Biochemist: What surface of the target does this binder cover?

Structural biologist: It covers a patch of strands, loops and short helices on FliW, a flagellar assembly factor from an unclassified Oribacterium. The binder is a 93-residue helical miniprotein that faces it with helices 1, 3 and 4. All structures and binding effects here are computed, and none has been tested experimentally.

Biochemist: The target sequence is: MELQTKDYGSIEYEEEDLFFFPDGLFGFPEIKHFLPLCLNEQEDSTMLLLHGVENPSIAFVVLDPFSIEPNYAPRLTPEELGYLGAGSEAELSYYVTCALKNDYLDNTVNLKCPLVMNPANRRCMQVIMEDSPYDYRKSLREFASIGEE

The starting binder, our first baseline, is: SEKKKEAKKILKEIRDNLKKFAETDDEKEAKKYKKEIKKLLEEAFELAEGNKKVIKKLKKSTKKRYKKFGSDPKIFTLLVLFDLREIKKILKQ

Here is the predicted structure of the unmutated complex.
């Protein structure tokens, strides 16, 4: 199968490469399949660009929340675990969307609403952790900080 | 060490160039800042890492990543932001 992207040409993929969101993402319920491109392969840090298969002009940068917030502790309800076909939160992968700004110091991630993926079946959902202490707009500017400033 | 102090100085230069890159509307200036940022990143990795095989691998991976994905200004600056963090992690070792 091929996906025509705006900025990265034609990408060949197999169905098992796709992230499947039966209910889509918040604001994009009609886009149910996303093809990931790995933007950065640093140790303990994953950066992906998710292209909507149903509409490839829609794409999201997603990051590993544990690399941003080492104490990140997402909790899912039994219903959410069941939806994903998982027995525990430890079986799941977590990604957070990144809002990209013209000033890189204003880039933020949504730690409150992670994308949760079960790698065993590639089934995904976006979760709202309403009772959590995490921010919808956590700044990444500390990545640019240099000690002794 | 002296090499680690030099690398931190280069990290500050990278941040200054990122700010200028983000502020300019001139395509020629943007290309100059982008080129300078990539050069400074390679220098900082060399000073921070020390292992020649690892440095060679990092330079190769960095070149491919920026060539493939770095044309979008917002993705370019995000890639640089994560490289800054990676260099800082190496310097703490």
């Amino acid at each position: 199968m091929e996906l025509q992207t705006k900025d990265y040409g034609s990408i060949e993929y197999e169905e098992e490469d796709l992230f499947f969101f039966p209910d889509g993402l918040f604001g994009f319920p009609e886009i149910k399949h996303f093809l990931p491109l790995c933007l950065n392969e640093q140790e303990d840090s994953t950066m992906l660009l998710l292209h909507g298969v149903e509409n490839p002009s829609i794409a999201f940068v997603v990051l590993d929340p544990f690399s941003i917030e080492p104490n990140y502790a997402p909790r899912l309800t039994p219903e959410e675990l069941g939806y994903l076909g998982a027995g525990s939160e430890a079986e799941l992968s977590y990604y957070v969307t990144c809002a990209l700004k013209n000033d890189y110091l204003d880039n933020t991630v949504n730690l409150k609403c992670p994308l949760v993926m079960n790698p065993a079946n590639r089934r995904c959902m976006q979760v709202i952790m309403e009772d959590s202490p995490y921010d919808y707009r956590k700044s990444l500017r500390e990545f640019a900080s240099i000690g002794e400033e | 060490s002296e090499k680690k102090k030099e690398a931190k100085k280069i990290l500050k230069e990278i941040r200054d160039n990122l700010k200028k890159f983000a502020e300019t509307d001139d395509e020629k200036e943007a290309k100059k800042y982008k080129k300078e940022i990539k050069k400074l990143l390679e220098e900082a990795f060399e000073l921070a890492e020390g292992n020649k095989k690892v440095i060679k691998k990092l330079k190769k991976s960095t070149k491919k990543r920026y060539k493939k994905f770095g044309s979008d200004p917002k993705i370019f600056t995000l890639l640089v932001l994560f490289d800054l963090r990676e260099i800082k992690k190496i310097l703490k070792q």

In F69Y+T77L, the binder's F69 starts against the target's Y8, C38 and L39, while its T77 only grazes the target's Y104. Is this candidate likely to harm binding?

Structural biologist: Yes, it is likely harmful. Y69 adds a backbone hydrogen bond to the target's Y8, and L77 rests on Y104, but the binder's K74 loses the target's K101 and N102. With two swaps together, neither can be singled out.

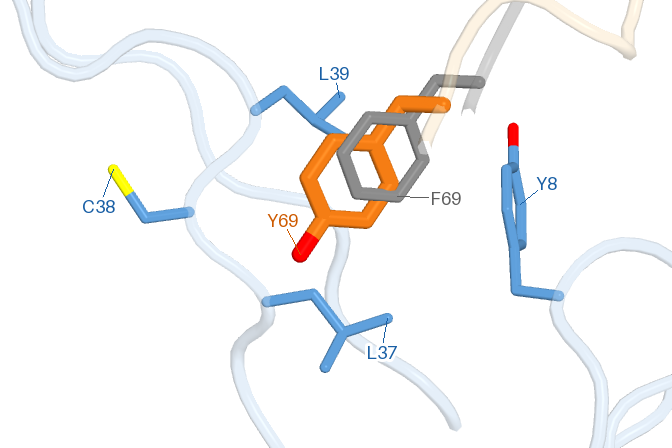
F69Y beside the target's Y8, L37, C38 and L39, with the old side chain gray, the new one orange and target residues blue. Throughout, dashed lines are the polar contacts of just the one model drawn; the text counts only contacts that most of the models share.

Biochemist: The binder's R15 hydrogen-bonds to the target's A144 backbone, touches I146 and pairs with E149. Its K74 lies along the target's L100, K101 and N102. Is R15K+K74N a downgrade?

Structural biologist: Yes, a predicted downgrade. N74 gains a hydrogen bond to the target's N107, but K15 forms neither the backbone bond nor the salt bridge. Lysine keeps the charge without arginine's spread of hydrogen-bond donors, which may be part of the cost.

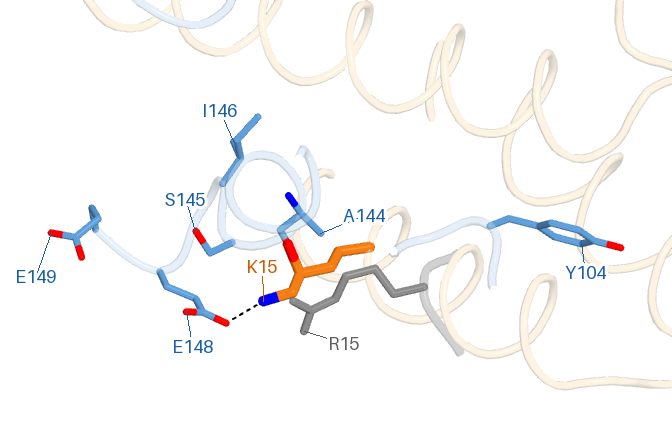
R15K near the target's A144, S145, I146 and E149.

Biochemist: On helix 4, the binder's L79 touches the target's M47, and its K88 hydrogen-bonds to the backbone of target residues E142, F143 and S145. How is binding affected by L79K+K88G?

Structural biologist: Negatively, in the model. K79 bonds to the target's L39 backbone, but G88 has no side chain to replace the lysine's bonds. The binder shifts, and helix 1 loses contacts with the target's I146. Removing that polar anchor could explain it, as could putting a charge beside M47.

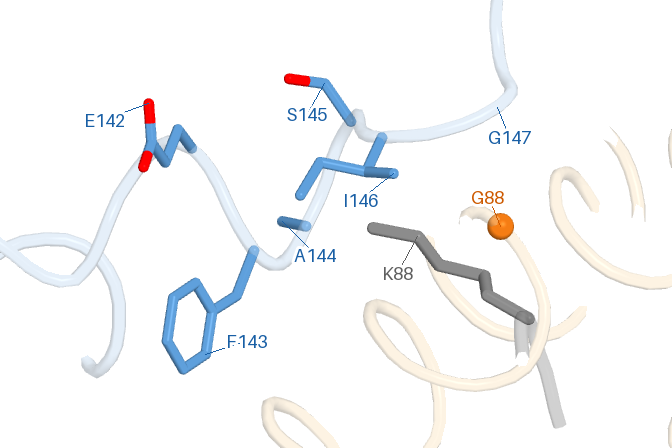
K88G beside the target's E142, F143 and S145.

Biochemist: Take T77L alone, where the binder's threonine skims the target's Y104. Is binding preserved?

Structural biologist: No, it is predicted to fall. Leucine packs against Y104, yet the binder's K8, L11 and K12 all leave the target's I146. The added bulk may change how the binder sits.

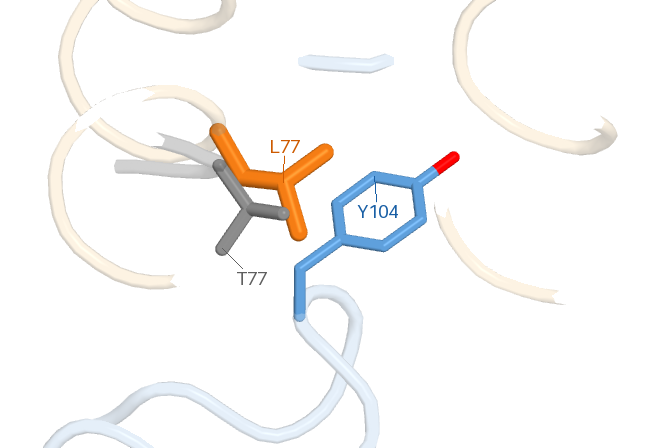
T77L beside the target's Y104.

Biochemist: The binder's K12 touches the target's I146, and its F82 nestles among the target's M47, L63 and F143. In deciding what to keep, should we expect K12Q+F82L to bind worse?

Structural biologist: Yes, worse than the baseline. Q12 still touches I146, whereas L82 retains only F143. Leucine probably underfills this hydrophobic pocket, though the swaps are not separated.

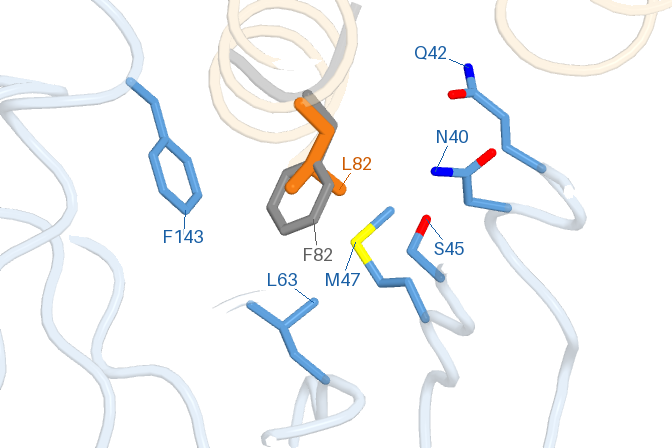
F82L among the target's M47, L63 and F143.

Biochemist: The binder's K32, on helix 2, has no lasting target contact, and its L79 touches the target's M47. Would K32E+L79F help or hurt?

Structural biologist: It is predicted to help, and both swaps enter the baseline. E32 still makes no steady contact, while F79 reaches the target's L39 as well as M47. A broad ring spanning two hydrophobic side chains is a plausible reason, although this pair alone cannot establish it.

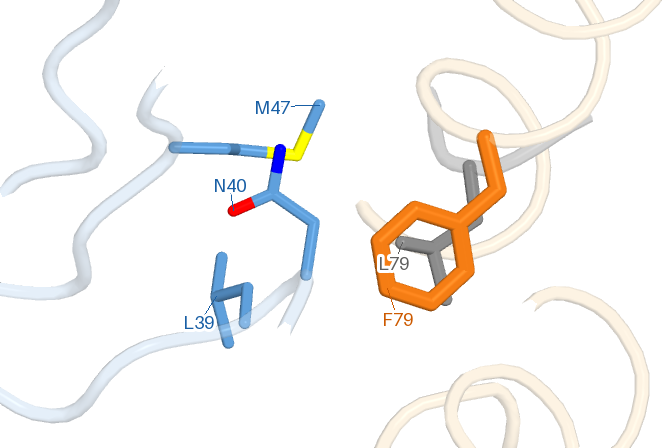
L79F beside the target's L39, N40 and M47.

Biochemist: The binder's R65 now touches the target's N40 and forms a salt bridge with E43, and its F82 occupies the pocket by the target's M47, L63 and F143. Is R65L+F82W likely to be harmful?

Structural biologist: Yes, likely very harmful. L65 touches the target's L39 but gives up the salt bridge. W82 keeps M47 and F143 while trading L63 for S67, so the larger ring may fit poorly. Either change could contribute.

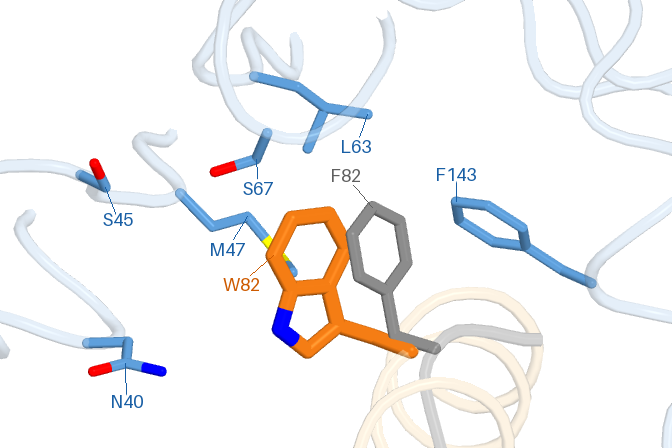
F82W among the target's M47, L63, S67 and F143.

Biochemist: The binder's R15 and R85 hydrogen-bond to the target's backbone, at A144 and S67 respectively. Should R15V+R85V count as a downgrade?

Structural biologist: Yes, a large predicted downgrade. V15 scarcely reaches the target's Y104, and V85 makes only nonpolar contacts with F143 and I146. Valine's short side chain cannot donate hydrogen bonds, and losing both links probably loosens the binder, whose helix 1 also slips off I146.

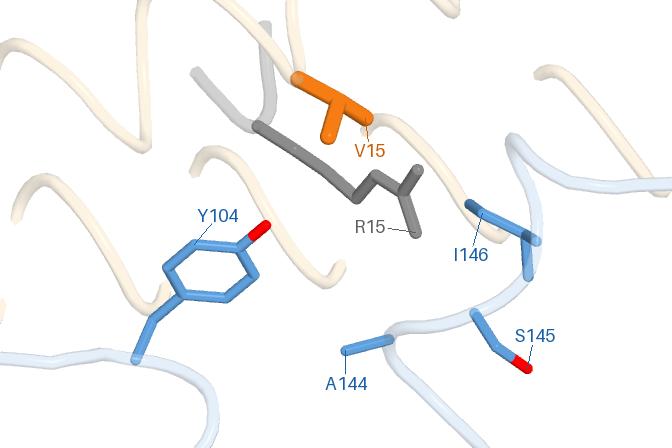
R15V near the target's Y104, A144 and I146.

Biochemist: In this baseline, the binder's T77 already rests against the target's Y104. What does T77L do to binding here?

Structural biologist: It lowers predicted binding. Leucine touches the same tyrosine, while the binder's K19 loses Y104 and its salt bridge with the target's D103. Two backgrounds now suggest that the smaller threonine suits this spot better.

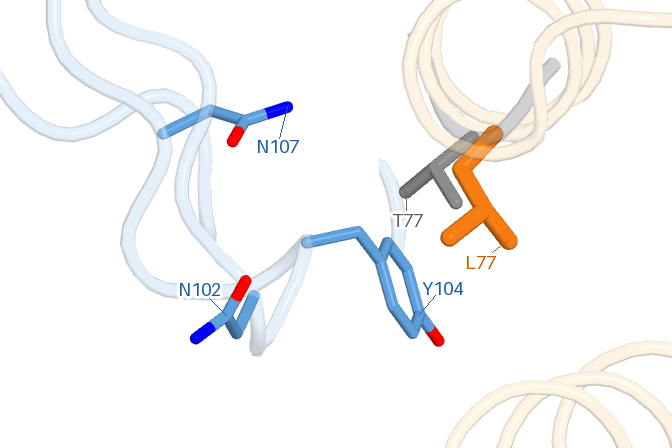
T77L near the target's N102, Y104 and N107.

Biochemist: The binder's S61, on helix 3, hydrogen-bonds to the target's E43. Does S61A preserve binding?

Structural biologist: Yes, it is essentially preserved in the model, and the baseline stays. Alanine loses the bond and only brushes the target's Q42. Water may readily substitute for serine along this polar loop.

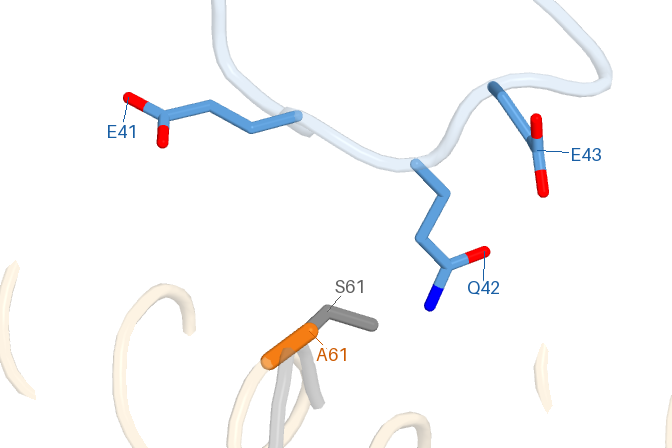
S61A beside the target's E41, Q42 and E43.

Biochemist: The binder's K74 lies against the target's L100 and K101. Should K74H bind worse than the baseline?

Structural biologist: Yes, it is expected to bind far worse. Histidine keeps L100, touches the target's Y104 and bonds to the K101 backbone, but helix 1 loses contacts with I146. The local contacts don't explain so large a drop, though a rigid ring may fit less easily than flexible lysine.

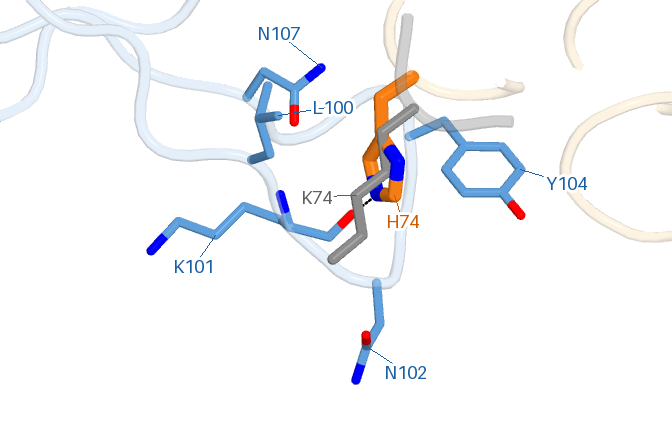
K74H near the target's L100, K101 and Y104.

Biochemist: The binder's F79 spans the target's L39 and M47. Would going back with F79L, while keeping E32, help or hurt?

Structural biologist: It would hurt, by prediction. Leucine holds M47 but loses L39. This isolates position 79 and supports the idea that the ring's extra reach drove the earlier gain.

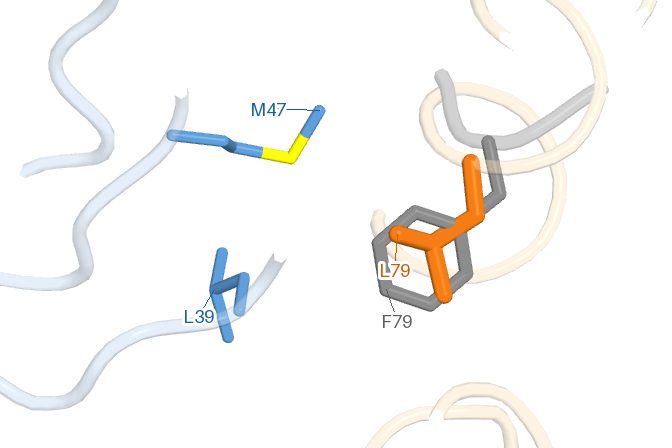
F79L beside the target's L39 and M47.

Biochemist: The binder's L11 and K12 both lean on the target's I146. Is L11Q+K12G likely to damage binding?

Structural biologist: Yes, it is likely harmful. Q11 bonds to the target's backbone from A144 to I146, but G12 makes no steady contact, and the binder's R15 loses packing against A144 and I146. The new bonds may not repay the lost nonpolar cover, and glycine tends to destabilize helices.

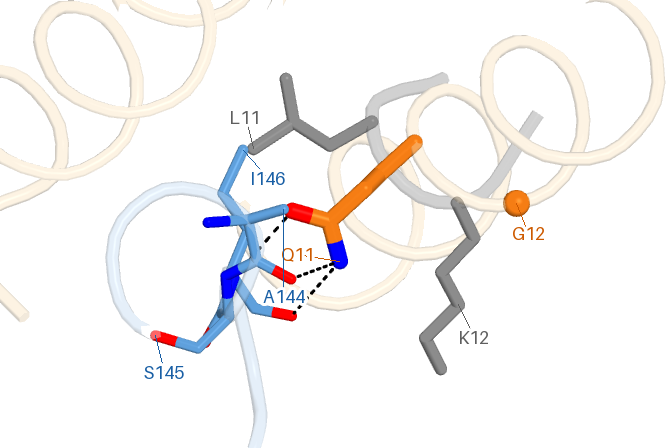
L11Q+K12G near the target's A144, S145 and I146.

Biochemist: The binder's A22, on helix 1, touches the target's N102. Is A22Q a step down from the baseline?

Structural biologist: No, it is a predicted upgrade and joins the baseline. Glutamine hydrogen-bonds to the target's D103 and the Y104 backbone, while the binder's K19 gives up those residues. An amide can both donate and accept hydrogen bonds, which probably suits this polar turn.

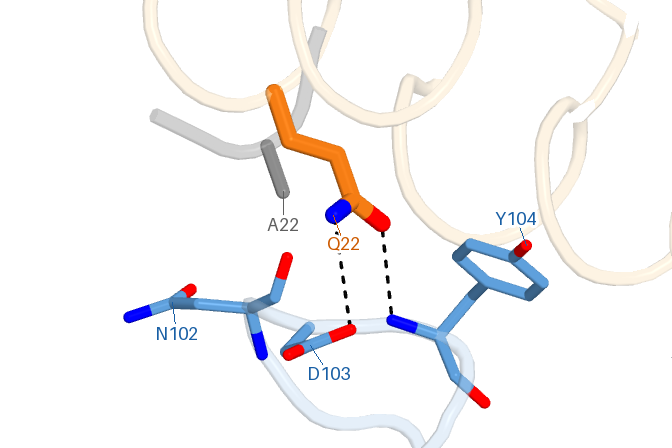
A22Q beside the target's N102, D103 and Y104.

Biochemist: The binder's F69 sits against the target's Y8, L37, C38 and L39. How is binding affected by F69Y alone?

Structural biologist: Hardly at all in the model, so F69 stays. Tyrosine keeps much the same packing and bonds to the target's C38 backbone. That bond may only offset the cost of taking a hydroxyl out of water.

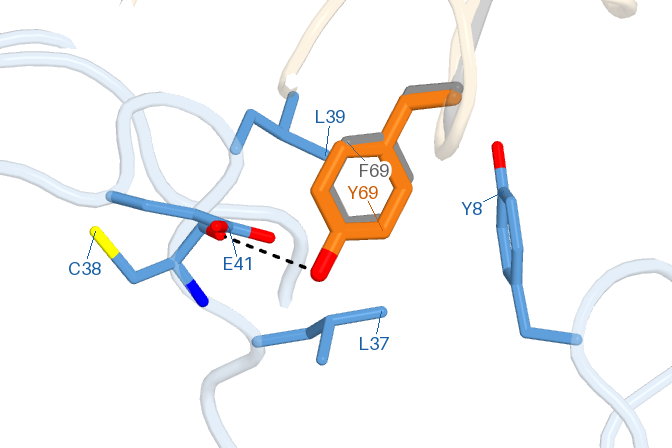
F69Y beside the target's Y8, L37, C38 and L39.

Biochemist: The binder's K12 still touches the target's I146. Is binding preserved with K12Y?

Structural biologist: Yes, predicted binding is about the same, and the baseline is unchanged. Tyrosine touches I146 too, suggesting that either a ring or lysine's carbon chain can supply this contact.

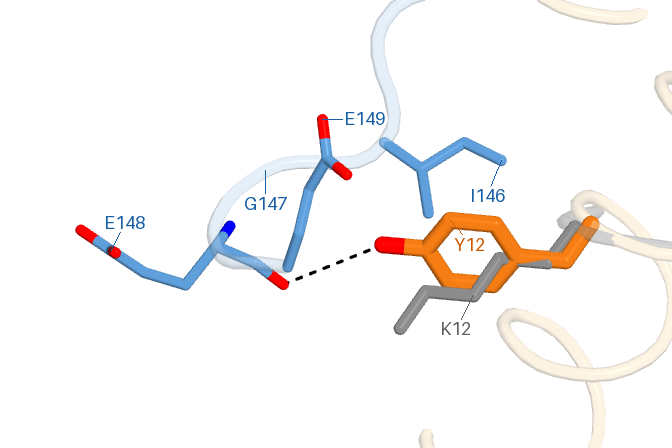
K12Y near the target's I146, G147, E148 and E149.

Biochemist: The binder's F79 covers the target's L39 and M47, and its F82 meets the target's M47, L63 and F143. Should F79V+F82L bind worse than the baseline?

Structural biologist: Yes, it is predicted to be worse. V79 loses L39 and hardly reaches M47, while L82 loses L63. Both remain hydrophobic, so insufficient size is the likely problem.

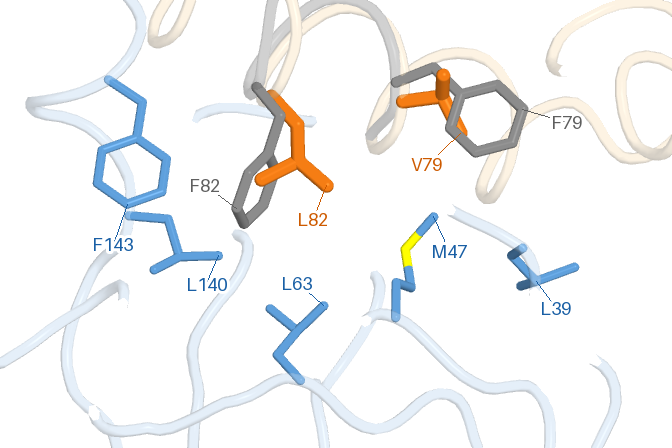
F79V+F82L among the target's L39, M47, L63 and F143.

Biochemist: Which design comes out best overall?

Structural biologist: The one carrying A22Q+K32E+L79F. It is predicted to bind far better than the start, with a confidently modelled interface.

Its sequence is: SEKKKEAKKILKEIRDNLKKFQETDDEKEAKEYKKEIKKLLEEAFELAEGNKKVIKKLKKSTKKRYKKFGSDPKIFTLFVLFDLREIKKILKQ

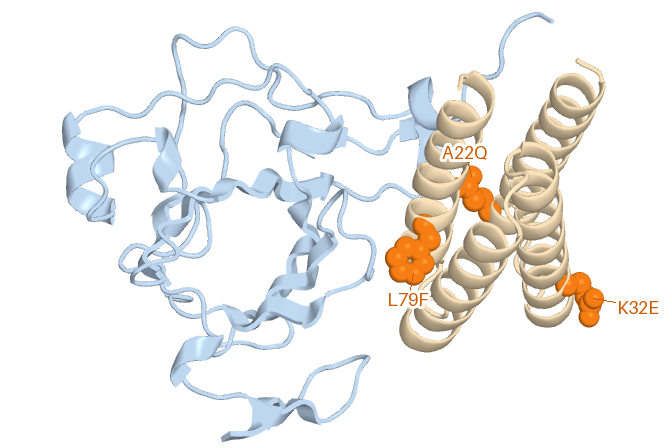
The final complex, with the target pale blue, the binder pale orange and side chains that differ from the start as orange spheres.

Biochemist: So what does this target want from a binder?

Structural biologist: The predictions favor a hydrophobic center on helix 4. Phenylalanine at binder position 79 spans the target's L39 and M47, and another at 82 meets M47, L63 and F143. The binder's L78 and L81 sit alongside, untested by swaps, and either phenylalanine or tyrosine serves at 69.

Around that center, they favor long polar side chains that reach the target's backbone: glutamine at binder position 22, arginine at 15 and 85, and lysine at 88. The evidence for the last three, as for L11, R65 and F82, comes only from paired swaps. The binder's S61 tolerates alanine, and its K12 tolerates tyrosine.

They argue against shrinking the central rings, or putting leucine at binder position 77 or histidine at 74. Several candidates gain a local contact yet are predicted to bind worse as helix 1 leaves the target's I146, so a new contact is best judged by what the rest of the interface keeps.